The target was a Tox-REase-5 domain-containing protein from Gordonia bronchialis.

Target sequence, possibly a single domain: MIAIGAARFDGRAPDGVLVSTFSGYDPKVTSAGTFTLSWPGTGEMVQRAQTQIRATSDPIRWVFDGKRAADAAVALLRSEGITGIQVVHVPA

Starting antibody Fv, numbered sequentially along each chain: VH: EVQLLESGGGLVQPGGSLRLSCAASGFTFSDYYMSWVRQAPGKGLEWVSAIDDDGDYTYYADSVKGRFTISRDNSKNTLYLQMNSLRAEDTAVYYCVKGLLVVGKSDDEYSASWGRGTTVTVSS VL: QSVLTQPPSVSEAPGQRVTIACSGSSSNIGIHSPSWYQQLPGKAPTLLIYYRNKRPSGVSDRFSGSKSGTSASLAISGLQSEDEADYYCAAADLKTDAFVFGGGTKVTVL

The two are predicted to dock like this:
């Protein structure tokens, strides 16, 4: 766990990028391939992203173990106007 | 072309019941969240209820919890709203709405289409 | 009272710019991008703005949206008589686990 101000990260990758990991999010993705705005987890992800980008200019990576969740997270961050977070899918 | 056609509105006494239907066409109905939004005469929009794409999760405004039940039949491309214990303040035009609670993946996929509405009047 | 607060009305002369404020909180606009809906007299609402500032196909670029903190704004430039309508902001709200609309703003073209 790495703390920078109010932001929390699970660690750094070998390339030095600050990393947060997300496991088991695919079941929360709709048939349309998005997270719903009414699910509290959606707002929690947005708040975490906002806190992380305010806390540092270092590169940030979000790692999902599910492809559907990774794709939905890209759409979510774009819809919220959040830049500066790389989203990747890494199979478990 | 997306089409949403509401029906089932009418005049009902307080305490009565109505069932609204919304027939959907022009899109893959089973891929989308659906909502009911209402508008009382001369008033603003009020979100009422939503249901997820396969019907597993339902959501309700506090004003209707316990009295209204949203449902869908994906084999018939139809959204429903069962309204029980109706009150005067439920008097409104009720709109069927596609995609209100979800984020589209692209500009071409985003559509928050509204039906024409069906009128419910609760009066003694 | 509406969770999202809008002025009841705004007016301007043709060709001018009008802005409509939408004040929310950290549980709605603070964490979710707002959308905007236009309701012409006697008609159903239509989507005008999503993702804070995006327009669906067919919506004029005279309409633009923005968000700052817990507030959103809709701007209409080059105001025309056909823009006379009610305008509603909307957002998901984490506190109520629901979708919420503002109270609406009537735009009048003088």
């Amino acid at each position: 766990m790495i703390a920078i101000g109010a932001a929390r990260f699970d660690g750094r990758a070998p390339d030095g990028v600050l990393v947060s990991t997300f496991s088991g999010y695919d079941p929360k993705v709709t048939s349309a391939g998005t997270f719903t705005l009414s699910w509290p987890g959606t707002g929690e992800m947005v708040q975490r992203a906002q806190t992380q980008i305010r806390a540092t200019s270092d590169p940030i990576r979000w790692v999902f173990d599910g492809k559907r969740a990774a794709d939905a997270a890209v759409a979510l961050l774009r819809s919220e106007g959040i830049t500066g977070i790389q989203v990747v899918h890494v199979p478990a | 072309e997306v089409q949403l056609l509401e029906s089932g509105g009418g005049l009902v006494q307080p305490g009565g019941s109505l069932r609204l239907s919304c027939a959907a066409s022009g899109f893959t109905f089973s891929d989308y969240y659906m909502s009911w939004v209402r508008q009382a005469p001369g008033k603003g929009l009020e979100w009422v209820s939503a249901i997820d794409d396969d019907g597993d999760y339902t959501y309700y405004a506090d004003s209707v919890k316990g009295r209204f039940t949203i449902s869908r039949d994906n084999s018939k491309n139809t959204l429903y709203l069962q309204m029980n214990s109706l009150r005067a303040e439920d008097t409104a035009v009720y709109y069927c709405v596609k995609g209100l609670l979800v984020v589209g993946k692209s500009d071409d996929e985003y559509s928050a289409s509204w039906g024409r509405g069906t009128t419910v009047t609760v009066s003694s | 009272q509406s969770v999202l607060t809008q002025p009841p009305s705004v007016s301007e002369a043709p060709g001018q710019r009008v802005t409509i404020a939408c004040s929310g909180s950290s549980s709605n606009i603070g964490i979710h991008s707002p959308s905007w809906y236009q309701q012409l007299p006697g008609k159903a609402p239509t989507l005008l703005i999503y993702y804070r500032n995006k327009r669906p196909s067919g919506v004029s670029d005279r309409f633009s949206g923005s968000k700052s903190g817990t507030s959103a704004s809709l701007a209409i430039s080059g105001l025309q008589s056909e823009d006379e309508a009610d305008y509603y902001c909307a957002a998901a709200d984490l506190k109520t686990d629901a979708f919420v609309f503002g109270g609406g703003t009537k735009v009048t073209v003088l």

All structures and effects on binding described here were computed from models of the interface, and none was measured.

## Variant 1

Heavy Y57R with light Y51E was predicted to weaken binding greatly relative to the starting design, the first reference. Heavy Y57, in CDR-H2, had made no lasting contact, while light Y51, in CDR-L2, had rested against target S79. With both rings replaced by charged groups, the antibody could not be placed reliably, leaving the new contacts unknown.

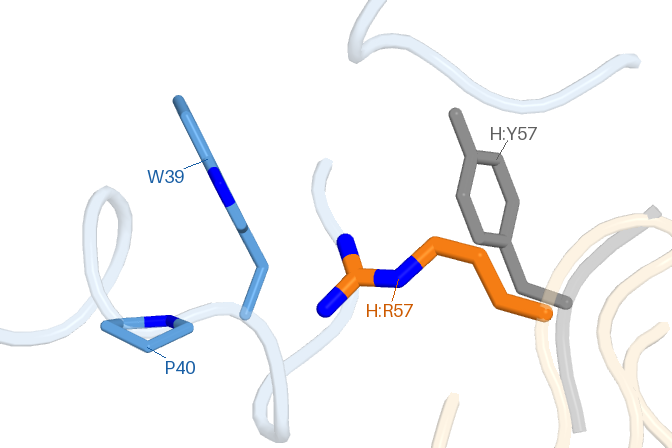
Heavy Y57R near target W39 and P40, overlaid on the reference pose, with the old side chain gray, the new one orange and target residues blue. Here and below, any dashes link polar atoms that lie close in one sampled model; the description keeps to bonds found in a majority of the models.

## Variant 2

The calculation disfavored heavy D31S combined with light R52N. Heavy D31, in CDR-H1, had only grazed target S31 and A32, whereas light R52 had hydrogen-bonded to the backbone of target E80. The shorter asparagine may have fallen short of that backbone, but no dependable pose was available to check this.

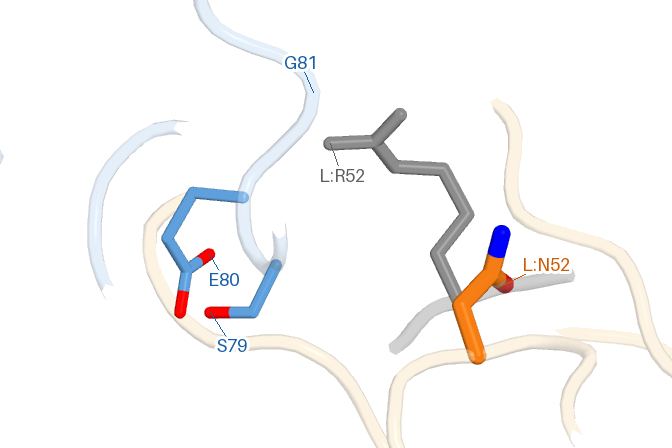
Light R52N beside target S79, E80 and G81.

## Variant 3

Heavy D31F and Y59F together were expected to reduce affinity sharply. The first put a bulky ring at a lightly contacting position, and the second removed the hydroxyl from a CDR-H2 tyrosine lying against target S38. The binding geometry became uncertain, and the contributions of the two changes could not be separated.

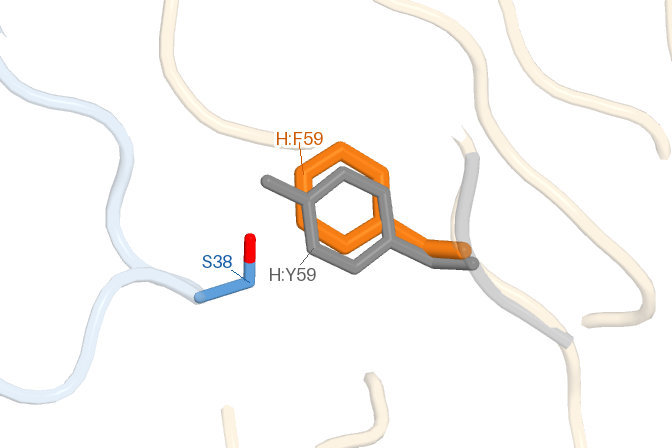
Heavy Y59F beside target S38, overlaid on the reference pose.

## Variant 4

Three adjacent CDR-H3 changes, heavy V103Y, G104V and K105I, were predicted to destabilize the complex severely. Heavy V103 had packed against target L37 and made a backbone hydrogen bond to target T34. Heavy G104 had lightly touched target T34, A75 and R78, and heavy K105 had met target G33, with a backbone hydrogen bond to R78. No reliable pose remained. A large ring followed by two beta-branched residues may have crowded the loop or restricted its backbone.

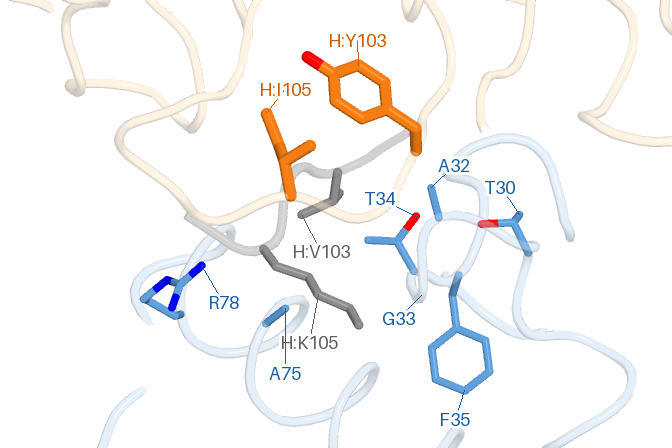
Heavy V103Y and K105I, overlaid on the reference pose, near target T30, A32 to F35, A75 and R78.

## Variant 5

Heavy Y33M with light S33Y was strongly disfavored by the calculation. Heavy Y33 had lain against target T30 and T36. Light S33, in CDR-L1, had hydrogen-bonded to the backbone of target S79 and to E80. A tyrosine could plausibly have disrupted that compact polar network, although the variant's pose was unresolved and the methionine may also have contributed.

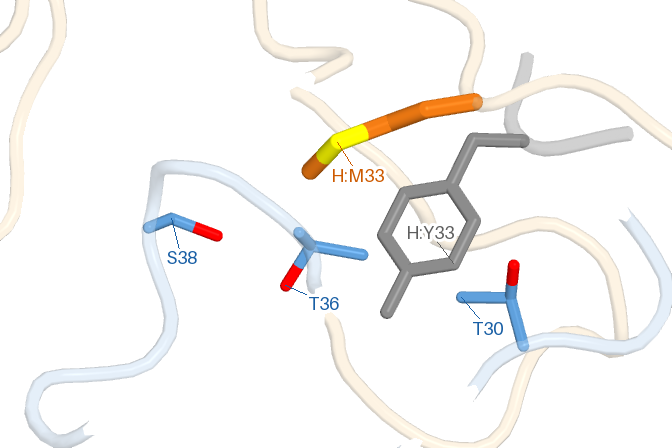
Heavy Y33M near target T30, T36 and S38.

## Variant 6

A large loss of affinity was expected from heavy D53E with light L94F. Heavy D53, in CDR-H2, had packed against target T30 and hydrogen-bonded to both the side chain and backbone of target S31. Light L94, in CDR-L3, had contacted target P40. Both changes kept the general chemistry while adding size, suggesting a close fit at one or both sites, but the model gave no trustworthy arrangement.

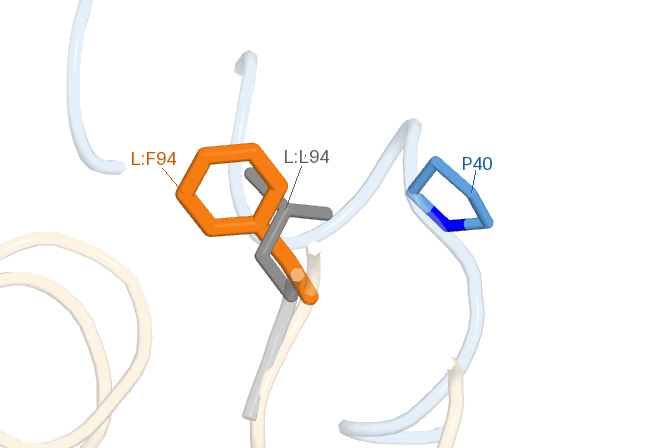
Light L94F beside target P40, overlaid on the reference pose.

## Variant 7

Heavy S30E alone was predicted to weaken binding. The CDR-H1 serine had merely brushed target S31, yet replacing it with a longer, charged side chain left the pose uncertain. So small a contact did not explain the result.

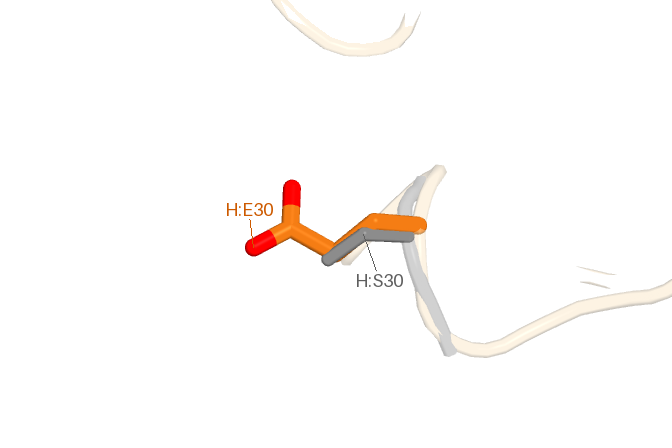
Heavy S30E, with no target residue close enough to be drawn.

## Variant 8

Light Y51E, now made alone, was predicted to destabilize the complex markedly. It removed the ring that had rested on target S79, and no reliable pose emerged. In the starting background, this change was therefore sufficient for a loss like that of variant 1, leaving the effect of heavy Y57R open.

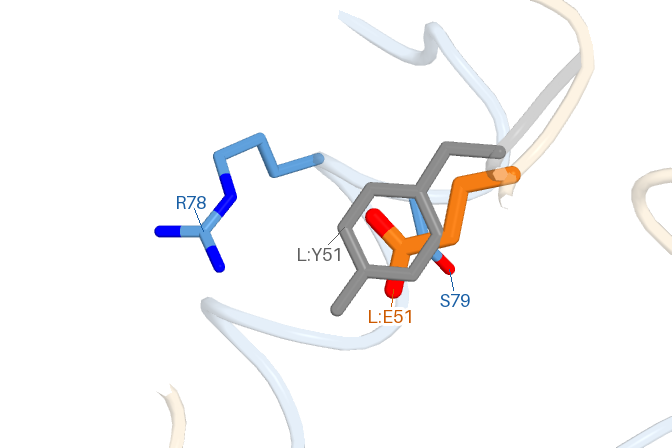
Light Y51E near target R78 and S79, overlaid on the reference pose.

## Variant 9

The calculation strongly disfavored heavy S106Q paired with light R52N. Heavy S106, in CDR-H3, had made only marginal contact with target R78, and light R52 had bonded to the target E80 backbone. The new contacts could not be established. Sharing light R52N with variant 2 cast suspicion on that change without isolating it.

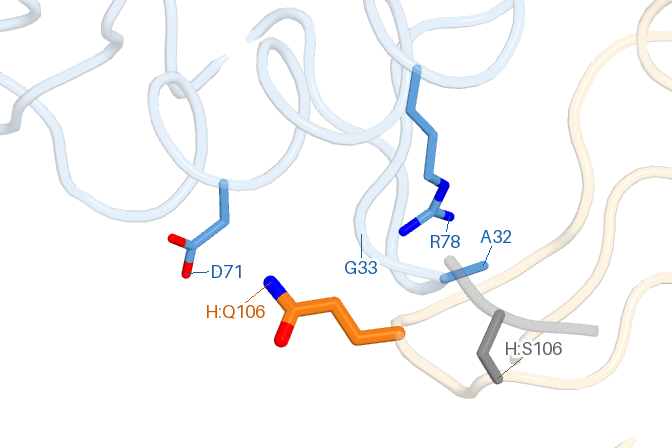
Heavy S106Q near target A32, G33, D71 and R78, overlaid on the reference pose.

## Variant 10

Heavy K105I with light H32K was expected to reduce affinity substantially. Heavy K105 had contacted target G33 and R78, while light H32 had both packed against target L37 and hydrogen-bonded to E80. Lysine might pair with a glutamate, but it lacks the flat ring that may have let histidine serve both neighbors. With no settled pose and two changes, this remained conjecture.

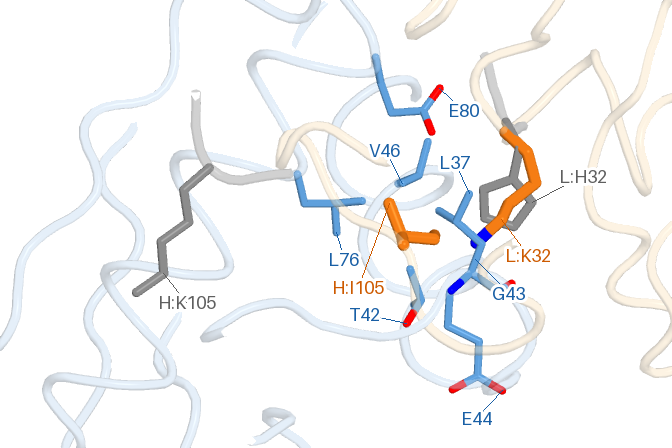
Heavy K105I and light H32K, overlaid on the reference pose, near target L37, T42 to E44, V46, L76 and E80.

## Variant 11

Heavy D31E, heavy D53F and light Y51F were together predicted to weaken binding considerably. The first lengthened a peripheral acid, and the last removed a hydroxyl near target S79. Heavy D53F seemed the likeliest cause, since a phenyl ring cannot reproduce the aspartate's hydrogen bonds to target S31, but it was not tested separately and the pose was indeterminate.

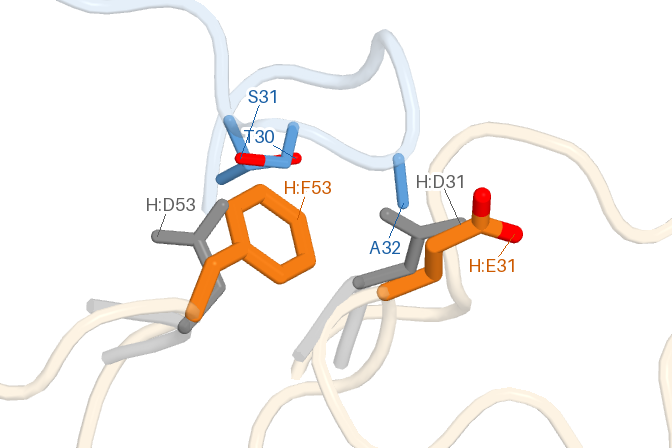
Heavy D53F and D31E near target T30, S31 and A32, overlaid on the reference pose.

## Variant 12

Heavy Y33E, Y57R and D107G were together predicted to stabilize the complex, and this variant became the reference. Heavy E33 gave up the tyrosine's packing on target T30 and T36, retaining only a faint touch on T36. Heavy R57 reached target K28, though this brought two positive charges close. Heavy position 107 had no steady contact before or after.

These local effects hardly explained the gain. Elsewhere, however, heavy L101 now packed against target L37, and light I31 against target G43 and V46. The antibody may have seated better overall, perhaps helped by a more flexible CDR-H3, but no single change could be credited.

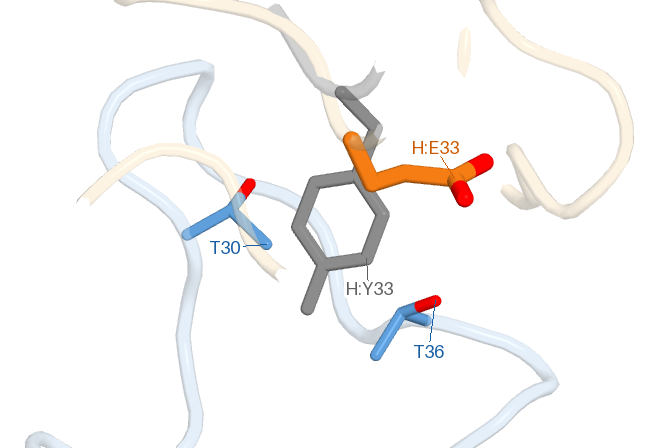
Heavy Y33E near target T30 and T36.

## Variant 13

Heavy K105S was disfavored by the calculation. In the new reference, the lysine had packed against target T34, which serine scarcely reached. Light G30 gained a backbone hydrogen bond to target Q50, while heavy S30 lost one to target S31. The lysine's long aliphatic stem probably supplied useful packing.

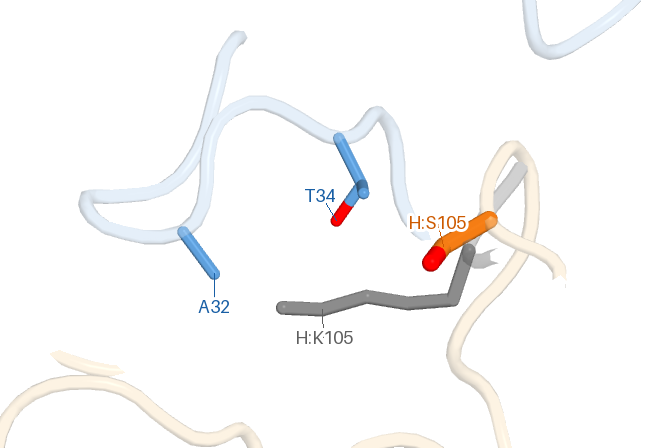
Heavy K105S near target A32 and T34.

## Variant 14

Heavy D31L with light Y51E was expected to enhance affinity, and both changes were carried forward. Leucine packed against target S31, which aspartate had only skimmed, although heavy S30 lost its backbone hydrogen bond to that residue. Light E51 kept the tyrosine's contact with target S79. Because light Y51E had been strongly disfavored in variant 8, its effect may have depended on the heavy-chain changes now present, or the leucine may have outweighed its cost.

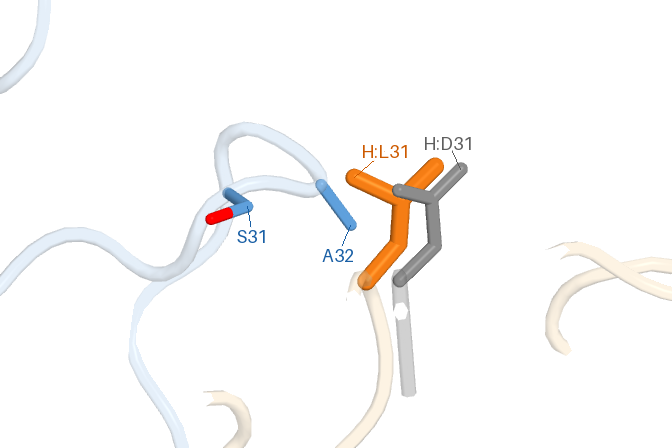
Heavy D31L beside target S31 and A32.

## Variant 15

Light E51S was predicted to destabilize the complex greatly. Serine kept little of the glutamate's contact with target S79, and light H32 lost its hydrogen bond to target E80. A longer side chain at light 51 apparently helped hold the light chain against this helix, and removing a negative charge near target R78 may have added to the loss.

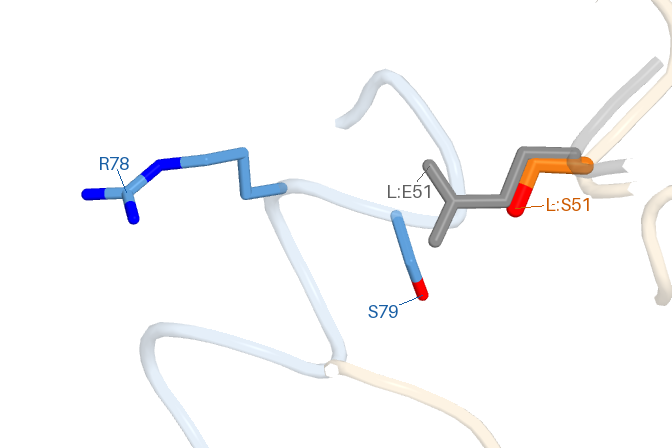
Light E51S near target R78 and S79.

## Variant 16

Heavy V103I was predicted to strengthen binding greatly and gave the next reference. Isoleucine preserved the valine's packing against target L37 and L76 and restored the backbone hydrogen bond to target T34 seen in the starting design. Heavy K105 also regained contact with target G33. One extra carbon probably filled the hydrophobic space between the target's loop and helix more completely, settling CDR-H3 against the loop.

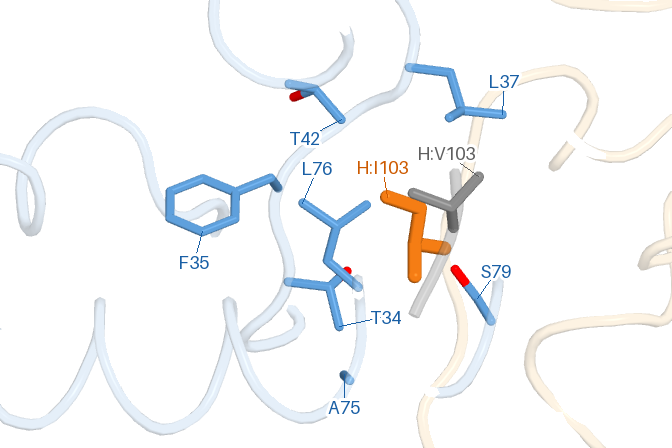
Heavy V103I among target T34, F35, L37, T42, A75, L76 and S79.

## Variant 17

The calculation favored heavy G104S with light D93A, and both were retained. Heavy S104 kept the backbone hydrogen bond to target R78 that glycine had made in the reference, while light position 93, in CDR-L3, made no steady contact in either form. Elsewhere, heavy I103 gained packing on target A75, light H32 packed against target E80, and light S33 bonded to the target S79 backbone, though light I31 lost contact with target G43. The benefit was presumably indirect, through loop shape or reduced negative charge, and could not be assigned to either change.

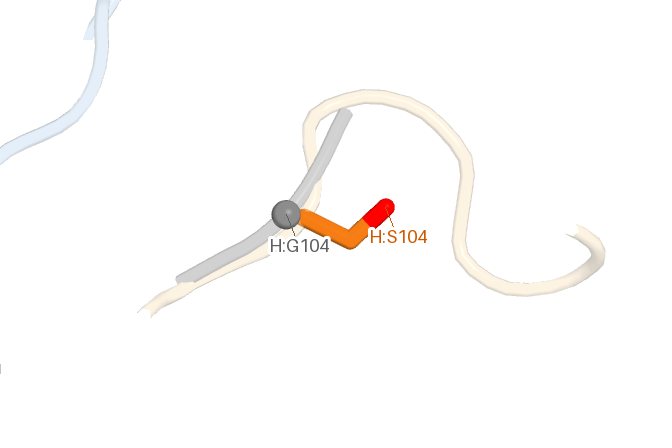
Heavy G104S, with no target residue near enough to be shown.

## The final design

Variant 17 was the best design overall: VH: EVQLLESGGGLVQPGGSLRLSCAASGFTFSLYEMSWVRQAPGKGLEWVSAIDDDGDRTYYADSVKGRFTISRDNSKNTLYLQMNSLRAEDTAVYYCVKGLLVISKSGDEYSASWGRGTTVTVSS VL: QSVLTQPPSVSEAPGQRVTIACSGSSSNIGIHSPSWYQQLPGKAPTLLIYERNKRPSGVSDRFSGSKSGTSASLAISGLQSEDEADYYCAAAALKTDAFVFGGGTKVTVL

It carried heavy D31L, Y33E, Y57R, V103I, G104S and D107G, together with light Y51E and D93A. It was predicted to bind far more strongly than the starting design, with a confidently modelled interface.

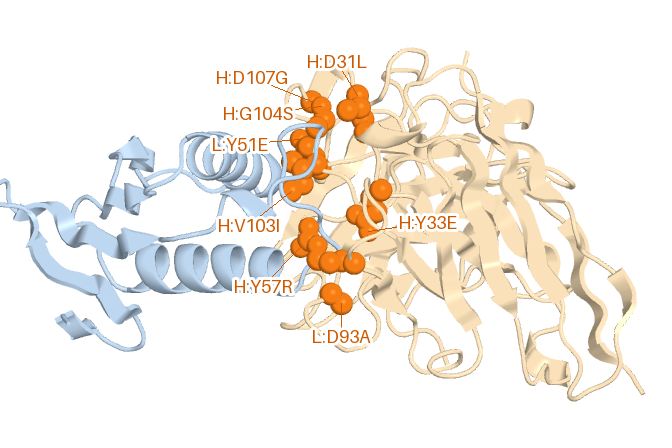
The final complex, with the target pale blue, the binder pale orange and side chains differing from the start as orange spheres.

## What the predictions favored

The core of the interface was the hydrophobic surface around target L37. The predictions favored isoleucine at heavy 103, which contacted target T34, F35, L37, A75 and L76. Heavy L101 and light A92 also covered target L37, with heavy L101 adding a backbone hydrogen bond. A long side chain at heavy 105 was preferred to serine against target G33 and T34.

Polar contacts flanked this core. Along target R78 to E80, the best model used histidine at light 32, a small hydrogen-bonding serine at light 33 and arginine at light 52. Light E51 formed a salt bridge with target R78, although glutamate was accepted there only alongside heavy-chain changes. At target S31, heavy D53 supplied short-range hydrogen bonds and heavy L31 added packing. Heavy E33 and Y59 engaged target S38, and light I31 and L94 covered the helix spanning target P40 to Q50.

The clearest changes to avoid were serine at light 51 or heavy 105 and glutamate at heavy 30, each disfavored alone. Combinations that put aromatic rings at heavy 53, heavy 103, light 33 or light 94, or that shortened light R52, also fared poorly, though the individual causes were unresolved. Overall, the predictions favored a modest increase in hydrophobic bulk at the core, with the surrounding hydrogen bonds preserved.